# Substitutions in a minibinder against the Spo0A C-terminal domain

The binder covers a mostly helical surface of a bacterial protein containing the C-terminal domain of the sporulation initiation factor Spo0A. This surface mixes charged, small polar and hydrophobic side chains, and the 69-residue minibinder meets it with its second and third helices.

Target sequence: MRKIREQIYQDLRKLGLADSYYGEKFLYLALEIIQEEPTRLCCISKQIYPEIAKQYDTNIVCVERNLRTFISKLWETGHYEYFEKLAGKTLNKKPSNGEFLDIMSMYLENVDE

Starting binder sequence: ETLLEQLEKAFERLKAAAKSSPEARAVYEKYESIVEDMKEEGADESKSSVRRSIRRIIEDVLPVLRALQ

Computed backbone of the complex, before any changes:
């Protein structure tokens, strides 16, 4: 959704991360896929990454790596305050790709209200 | 009984109903690949995203089965 992408883009711009990484592009597409069918979160390697890999003419390993690297960079620069905003609670550890996608998807569902 | 066990039972009933019900078939086809991937990879129910996904599927399946009774 365009509003969803714009909301995240503004947050990433404030953190100095917007337009910096392929992981950002993969994140937007992953969230669009989840918005269409949230149950794909159960098996992201088989239900989400292949579609992203196909669209960007790459492979599942590359998709996983770019998402993980982007999340790591976001964790390092975003501080716990941004992740607390997204999750509604304090996170003690950097989330996995699946955990982050789940957190982001739930956050975006609540923003529309 | 685990959520995955509940899903597997419901989905087997849905598969059988799909042979004669267009409504059951539509729901079956929607989730067939997702359920198969969960079984093959051994979905980790300790993760809330996995539990939430399973519950969403069950919530779609059970009303269809109930309507066919």
């Amino acid at each position: 959704m365009r509003k969803i992408r714009e909301q995240i883009y503004q947050d990433l711009r404030k953190l100095g991360l917007a337009d910096s990484y392929y992981g950002e592009k993969f994140l937007y597409l992953a969230l669009e896929i989840i918005q269409e069918e949230p149950t794909r979160l159960c098996c992201i390697s088989k239900q989400i990454y292949p579609e992203i890999a196909k669209q960007y003419d790459t492979n599942i390993v590359c998709v996983e790596r770019n998402l993980r690297t982007f999340i790591s960079k976001l964790w390092e620069t975003g501080h716990y305050e941004y992740f607390e905003k997204l999750a509604g609670k304090t996170l003690n550890k950097k989330p996995s790709n699946g955990e982050f996608l789940d957190i982001m998807s739930m956050y975006l569902e609540n923003v529309d209200e | 009984e685990t959520l995955l066990e509940q899903l597997e039972k419901a989905f087997e009933r849905l598969k059988a109903a799909a042979k004669s019900s267009p409504e059951a078939r539509a729901v079956y086809e929607k989730y067939e690949s997702i359920v198969e991937d969960m079984k093959e990879e051994g979905a980790d129910e300790s993760k809330s995203s996995v539990r939430r996904s399973i519950r969403r599927i069950i919530e779609d399946v059970l009303p269809v089965l109930r309507a066919l009774q």

All structures and effects on binding described here come from computation, not experiment. Each round makes one substitution in the binder and compares it with the baseline, the best design so far.

## Round 1: R52N

R52N makes predicted binding deteriorate. On helix 3, R52 forms a salt bridge with target D102 and lies against target M106. Asparagine, shorter and neutral, only grazes them, and a new contact between binder I34 and target T39 does not compensate.

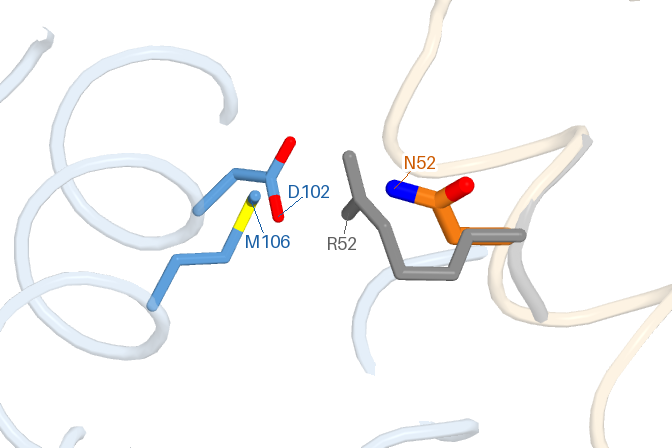
R52N beside target D102 and M106, with the old side chain gray, the new one orange and target residues blue. In every panel, a dashed line is a polar contact in that particular model; the text goes by what most predictions agree on, which may be fewer bonds.

## Round 2: E40Q

Swapping in E40Q is expected to leave an about equally good binder. On helix 2, a salt bridge with target K46 becomes a hydrogen bond, suggesting that a neutral polar partner suffices. The baseline keeps E40.

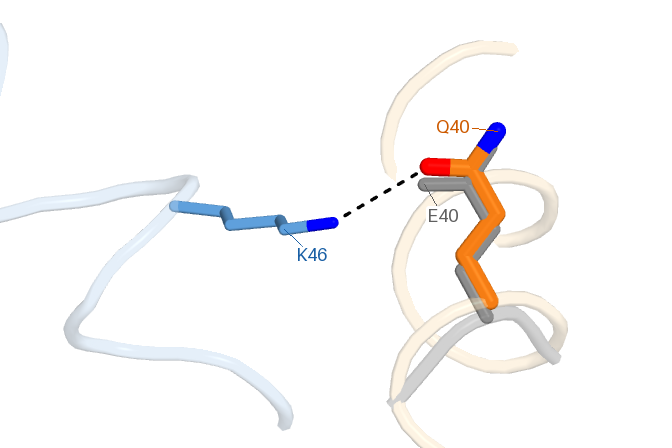
E40Q beside target K46.

## Round 3: I34S

The I34S substitution severely compromises predicted affinity. I34, on helix 2, rests against target Q47, whereas the serine variant cannot be placed on the target with confidence. The loss of hydrophobic bulk is a likely cause.

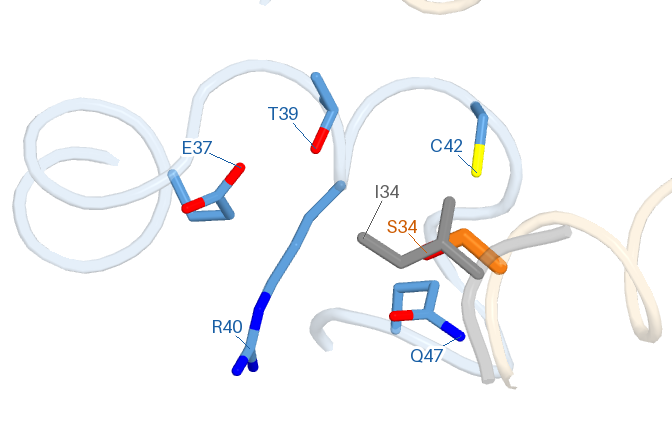
I34S among target E37, T39, R40, C42 and Q47.

## Round 4: D37S

With D37S in place, predicted binding rises, and this variant becomes the baseline. The helix 2 serine keeps the aspartate's contacts with target C43 and K46 and its hydrogen bond to target Q47, and also packs against Q47. Binder S33 gains a hydrogen bond to Q47, and binder I34 reaches target E37 and T39. The smaller, neutral residue may let the helix settle closer.

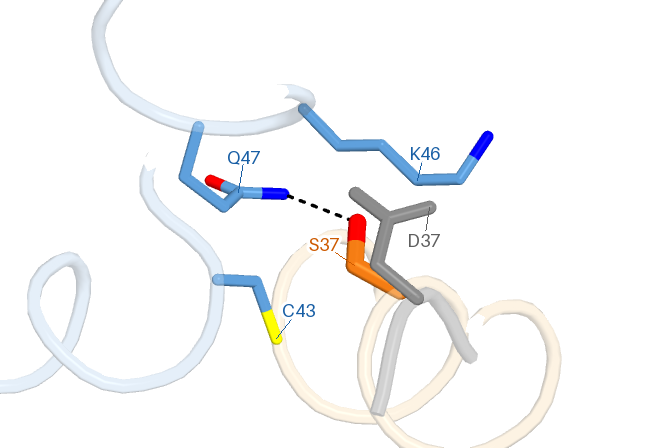
D37S beside target C43, K46 and Q47.

## Round 5: S53K

The S53K variant is predicted to bind far worse than the baseline. S53, on helix 3, sits against target T39 and hydrogen-bonds to its backbone. Lysine yields no reliable bound arrangement, perhaps because this close-fitting site cannot accommodate its long, positive side chain.

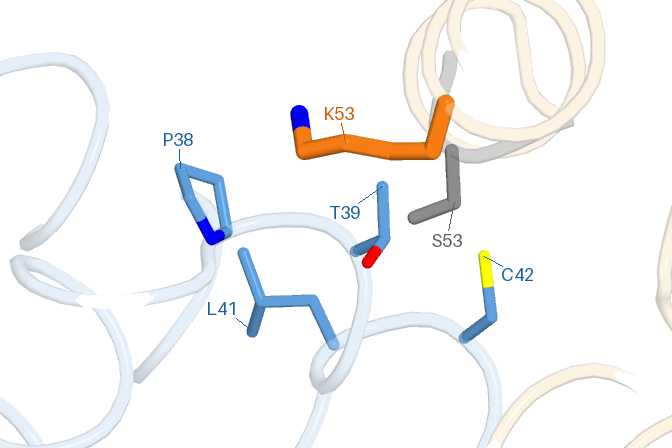
S53K beside target P38, T39, L41 and C42.

## Round 6: E41N

In the E41N variant, the binder's modelled hold on the target is weaker. E41, on helix 2, lies against target C43 and K46, while asparagine merely brushes K46. Both shorter reach and loss of negative charge near the lysine may contribute.

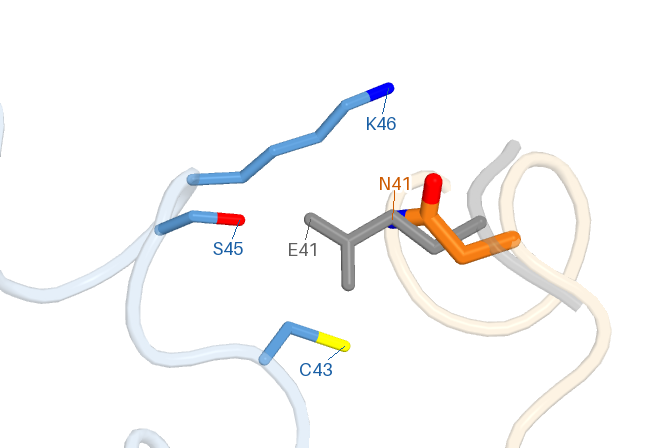
E41N beside target C43, S45 and K46.

## Round 7: I34V

Predicted binding holds about steady with I34V. Valine gives up isoleucine's contact with target E37 but retains target T39 and Q47. Given the serine result, a branched hydrophobic side chain appears to matter more than its exact length. I34 stays.

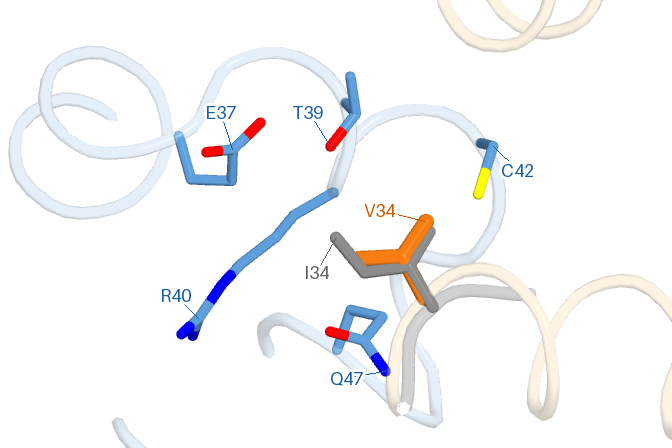
I34V among target E37, T39, R40, C42 and Q47.

## Round 8: I57F

Swapping in I57F is expected to leave a much weaker binder. I57, on helix 3, packs against target T39, which phenylalanine hardly reaches. Binder Y31, S48 and S53 gain contacts, while binder S33 loses its hydrogen bond to target Q47. The rigid ring probably fits poorly and shifts the interface.

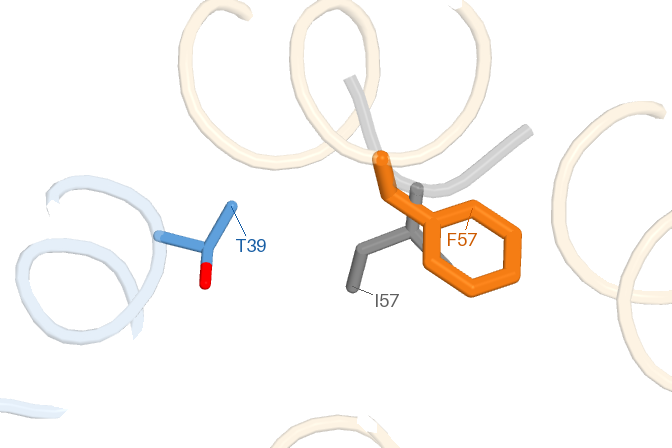
I57F beside target T39.

## Round 9: S33D

The S33D substitution compromises predicted affinity. S33, on helix 2, makes two kinds of hydrogen bond with target Q47, one involving backbone and one between side chains. Aspartate keeps only the first, so the lost bond or the added charge may be responsible.

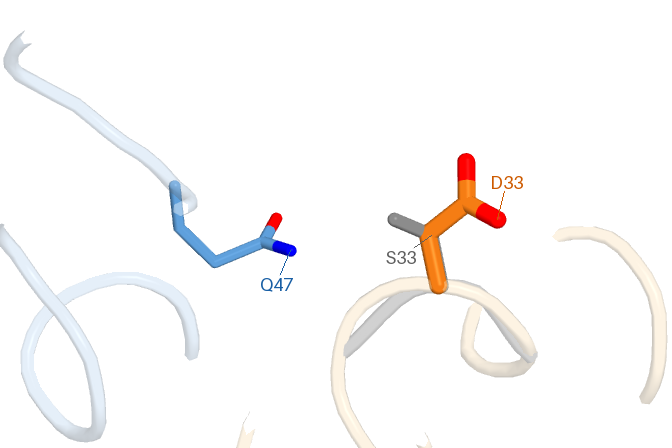
S33D beside target Q47.

## Round 10: Y31D

With Y31D in place, predicted binding falls sharply. Y31, on helix 2, only skims target E37 and T39, and aspartate makes no lasting contact. Binder R56 also loses its salt bridge with target E109, and binder I57 leaves target T39. The ring may therefore support the neighbouring helix.

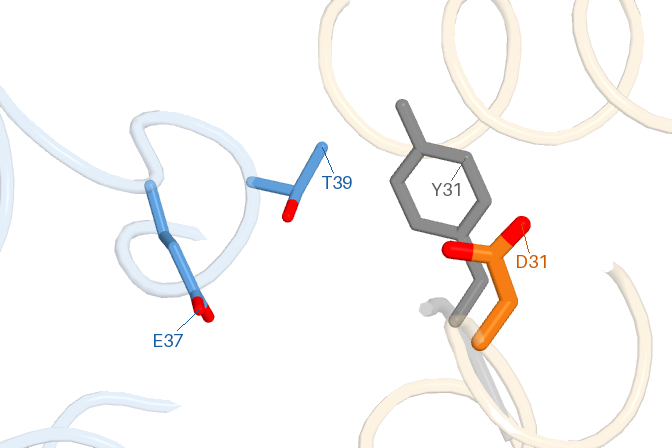
Y31D beside target E37 and T39.

## Round 11: S37F

The S37F variant is predicted to bind far worse. Serine nestles among target C43, K46 and Q47, but phenylalanine leaves the complex without a dependable model. The ring is probably too large for this site, and it cannot replace the hydrogen bond to Q47.

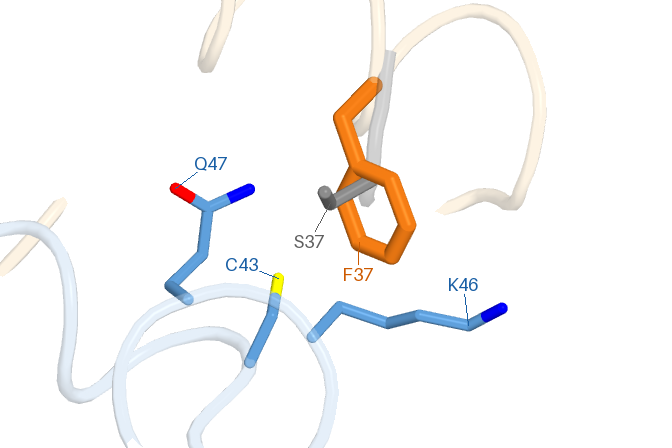
S37F beside target C43, K46 and Q47.

## Round 12: R52L

In the R52L variant, the modelled hold on the target is much weaker. Leucine keeps neither arginine's salt bridge with target D102 nor its contact with target M106, and binder S37 stops packing against target Q47. Hydrophobicity seems a poor replacement for charge and reach.

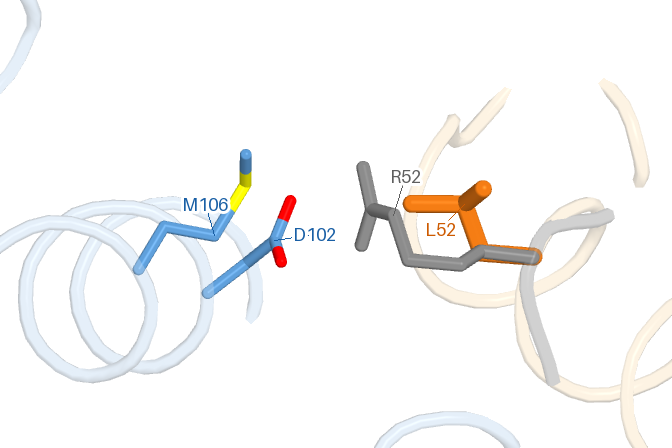
R52L beside target D102 and M106.

## Round 13: K30R

K30R improves predicted binding and is carried forward. On helix 2, K30 forms a salt bridge with target E37 in the starting design but scarcely meets it in the baseline. Arginine restores the bridge, plausibly through its longer reach and broader charged group. Binder Y31 also settles against target T39.

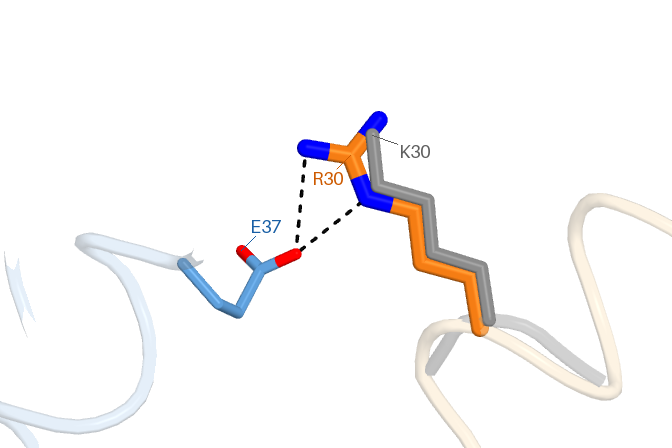
K30R beside target E37.

## Round 14: A43V

Swapping in A43V is expected to leave binding about the same. This alanine, in the binder loop between helices 2 and 3, has no persistent target contact. Valine only brushes target C42 and C43, apparently too lightly to matter, and is not retained.

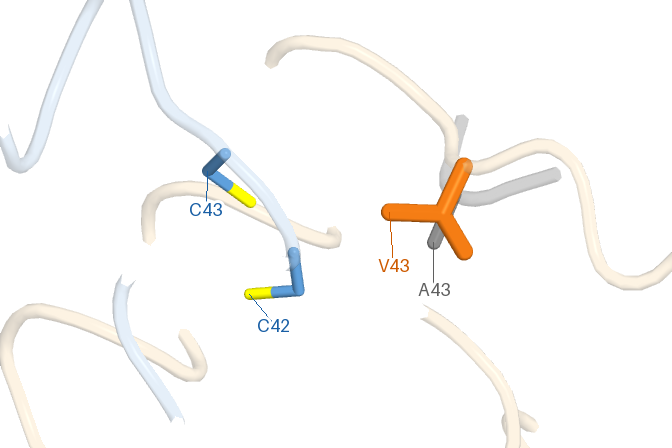
A43V beside target C42 and C43.

## Round 15: S33E

The S33E substitution compromises predicted affinity. Serine and glutamate both show the backbone hydrogen bond with target Q47, so the contacts do not explain the loss. Together with S33D, the result suggests that negative charge or added bulk is unwelcome here.

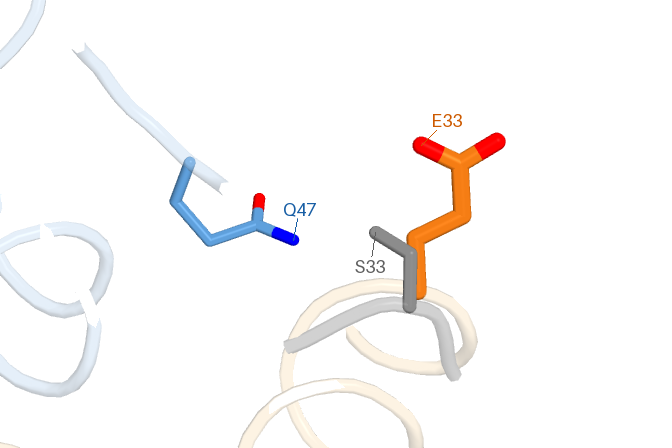
S33E beside target Q47.

## Round 16: S49Y

With S49Y in place, predicted binding rises, giving a new baseline. On helix 3, serine contacts only target D102, whereas tyrosine spreads across target L41, G98, E99 and D102. Binder K47, in the loop, gains a salt bridge with E99. These gains appear to outweigh losses along helix 3, where R52 leaves target M106, R56 leaves target P38, and S53 gives up its hydrogen bond to the target T39 backbone.

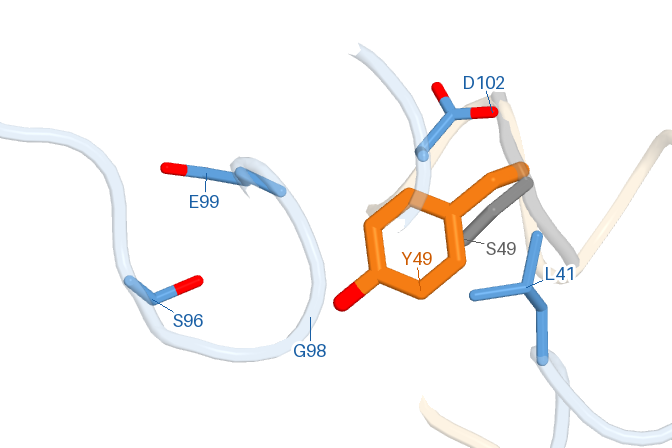
S49Y among target L41, S96, G98, E99 and D102.

## Round 17: S53E

The S53E variant is predicted to bind about as well as the baseline, which keeps S53. Glutamate extends the contact with target T39 to target P38 and C42, and binder K47 packs against target E99. However, binder M38 loses target C43 and binder V50 loses C42. Size alone may thus not explain the S53K result, although that round used an earlier baseline.

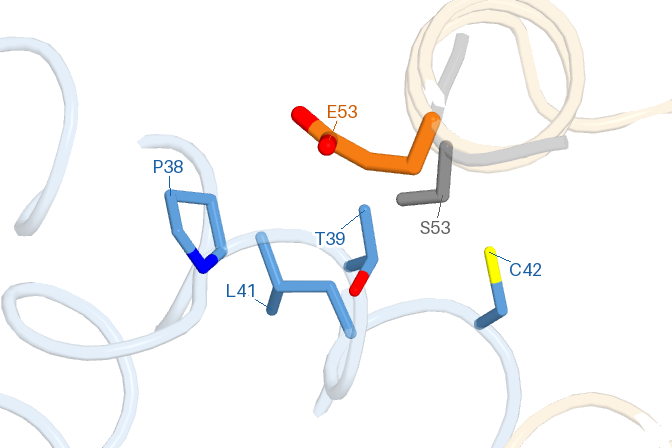
S53E beside target P38, T39, L41 and C42.

## Round 18: R52Q

In the R52Q variant, the modelled hold on the target is weaker. Glutamine forfeits the salt bridge with target D102 and finds no stable contact in its place. All three neutral replacements thus point to the value of arginine's long, positive side chain.

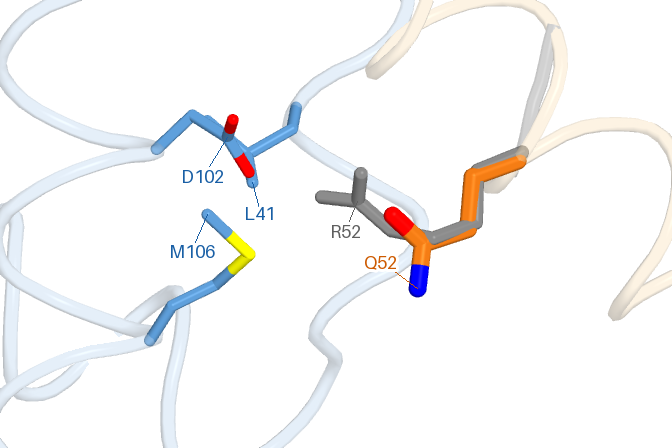
R52Q beside target L41, D102 and M106.

## Round 19: Y49N

Y49N makes predicted binding deteriorate greatly. Asparagine hydrogen-bonds to the backbone of target L41 and still meets target D102, but loses tyrosine's cover of target G98 and E99. Binder K47 loses its salt bridge to E99, and binder S33 its hydrogen bond to target Q47. Contacts gained by binder S48, R52 and S53 do not compensate, suggesting that the broad ring matters more.

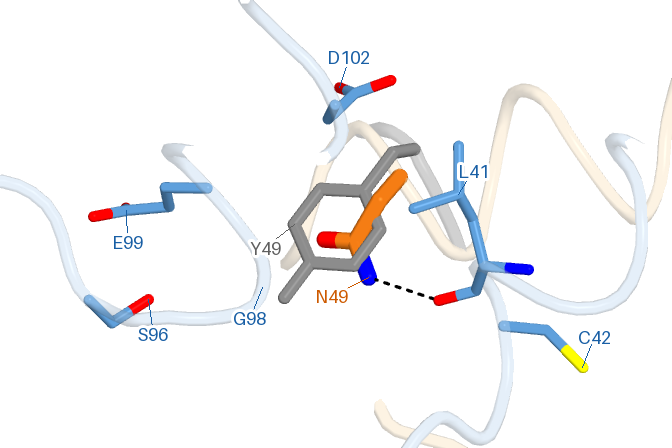
Y49N among target L41, C42, S96, G98, E99 and D102.

## The final design

The best design, from round 16, combines D37S, K30R and S49Y. It is predicted to bind far better than the starting design, with a confidently modelled interface.

Final binder sequence: ETLLEQLEKAFERLKAAAKSSPEARAVYERYESIVESMKEEGADESKSYVRRSIRRIIEDVLPVLRALQ

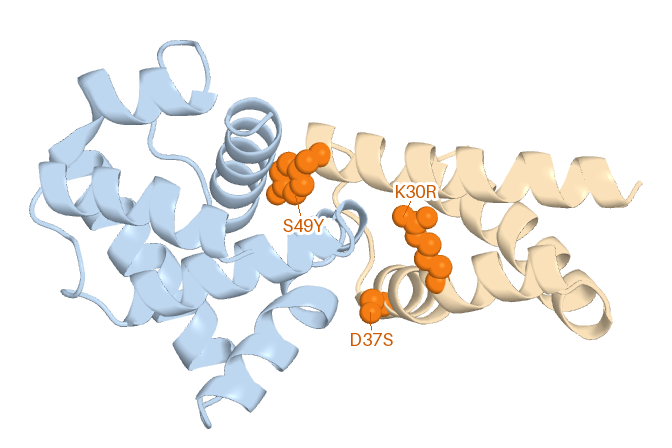
The final complex, with the target pale blue, the binder pale orange and side chains that differ from the start as orange spheres.

## What the predictions favor

At the centre of the site, the predictions favor compact, branched hydrophobic side chains against target T39: isoleucine or valine at binder position 34 and isoleucine at 57, with tyrosine at 31 alongside. Small, neutral serines at binder positions 33 and 37 suit target Q47. Binder position 49 has room for a tyrosine spanning target L41, G98, E99 and D102.

Around this core, arginines at binder positions 30 and 52 are favored opposite target E37 and D102. Target K46 is served by glutamate at binder position 41 and either glutamate or glutamine at 40. Binder position 53 tolerates serine or glutamate, and 43 alanine or valine.

In the binder, the predictions disfavor phenylalanine at 37 or 57, acidic residues at 33, aspartate at 31, lysine at 53, neutral replacements at 52, and small polar residues at 34, 41 or 49.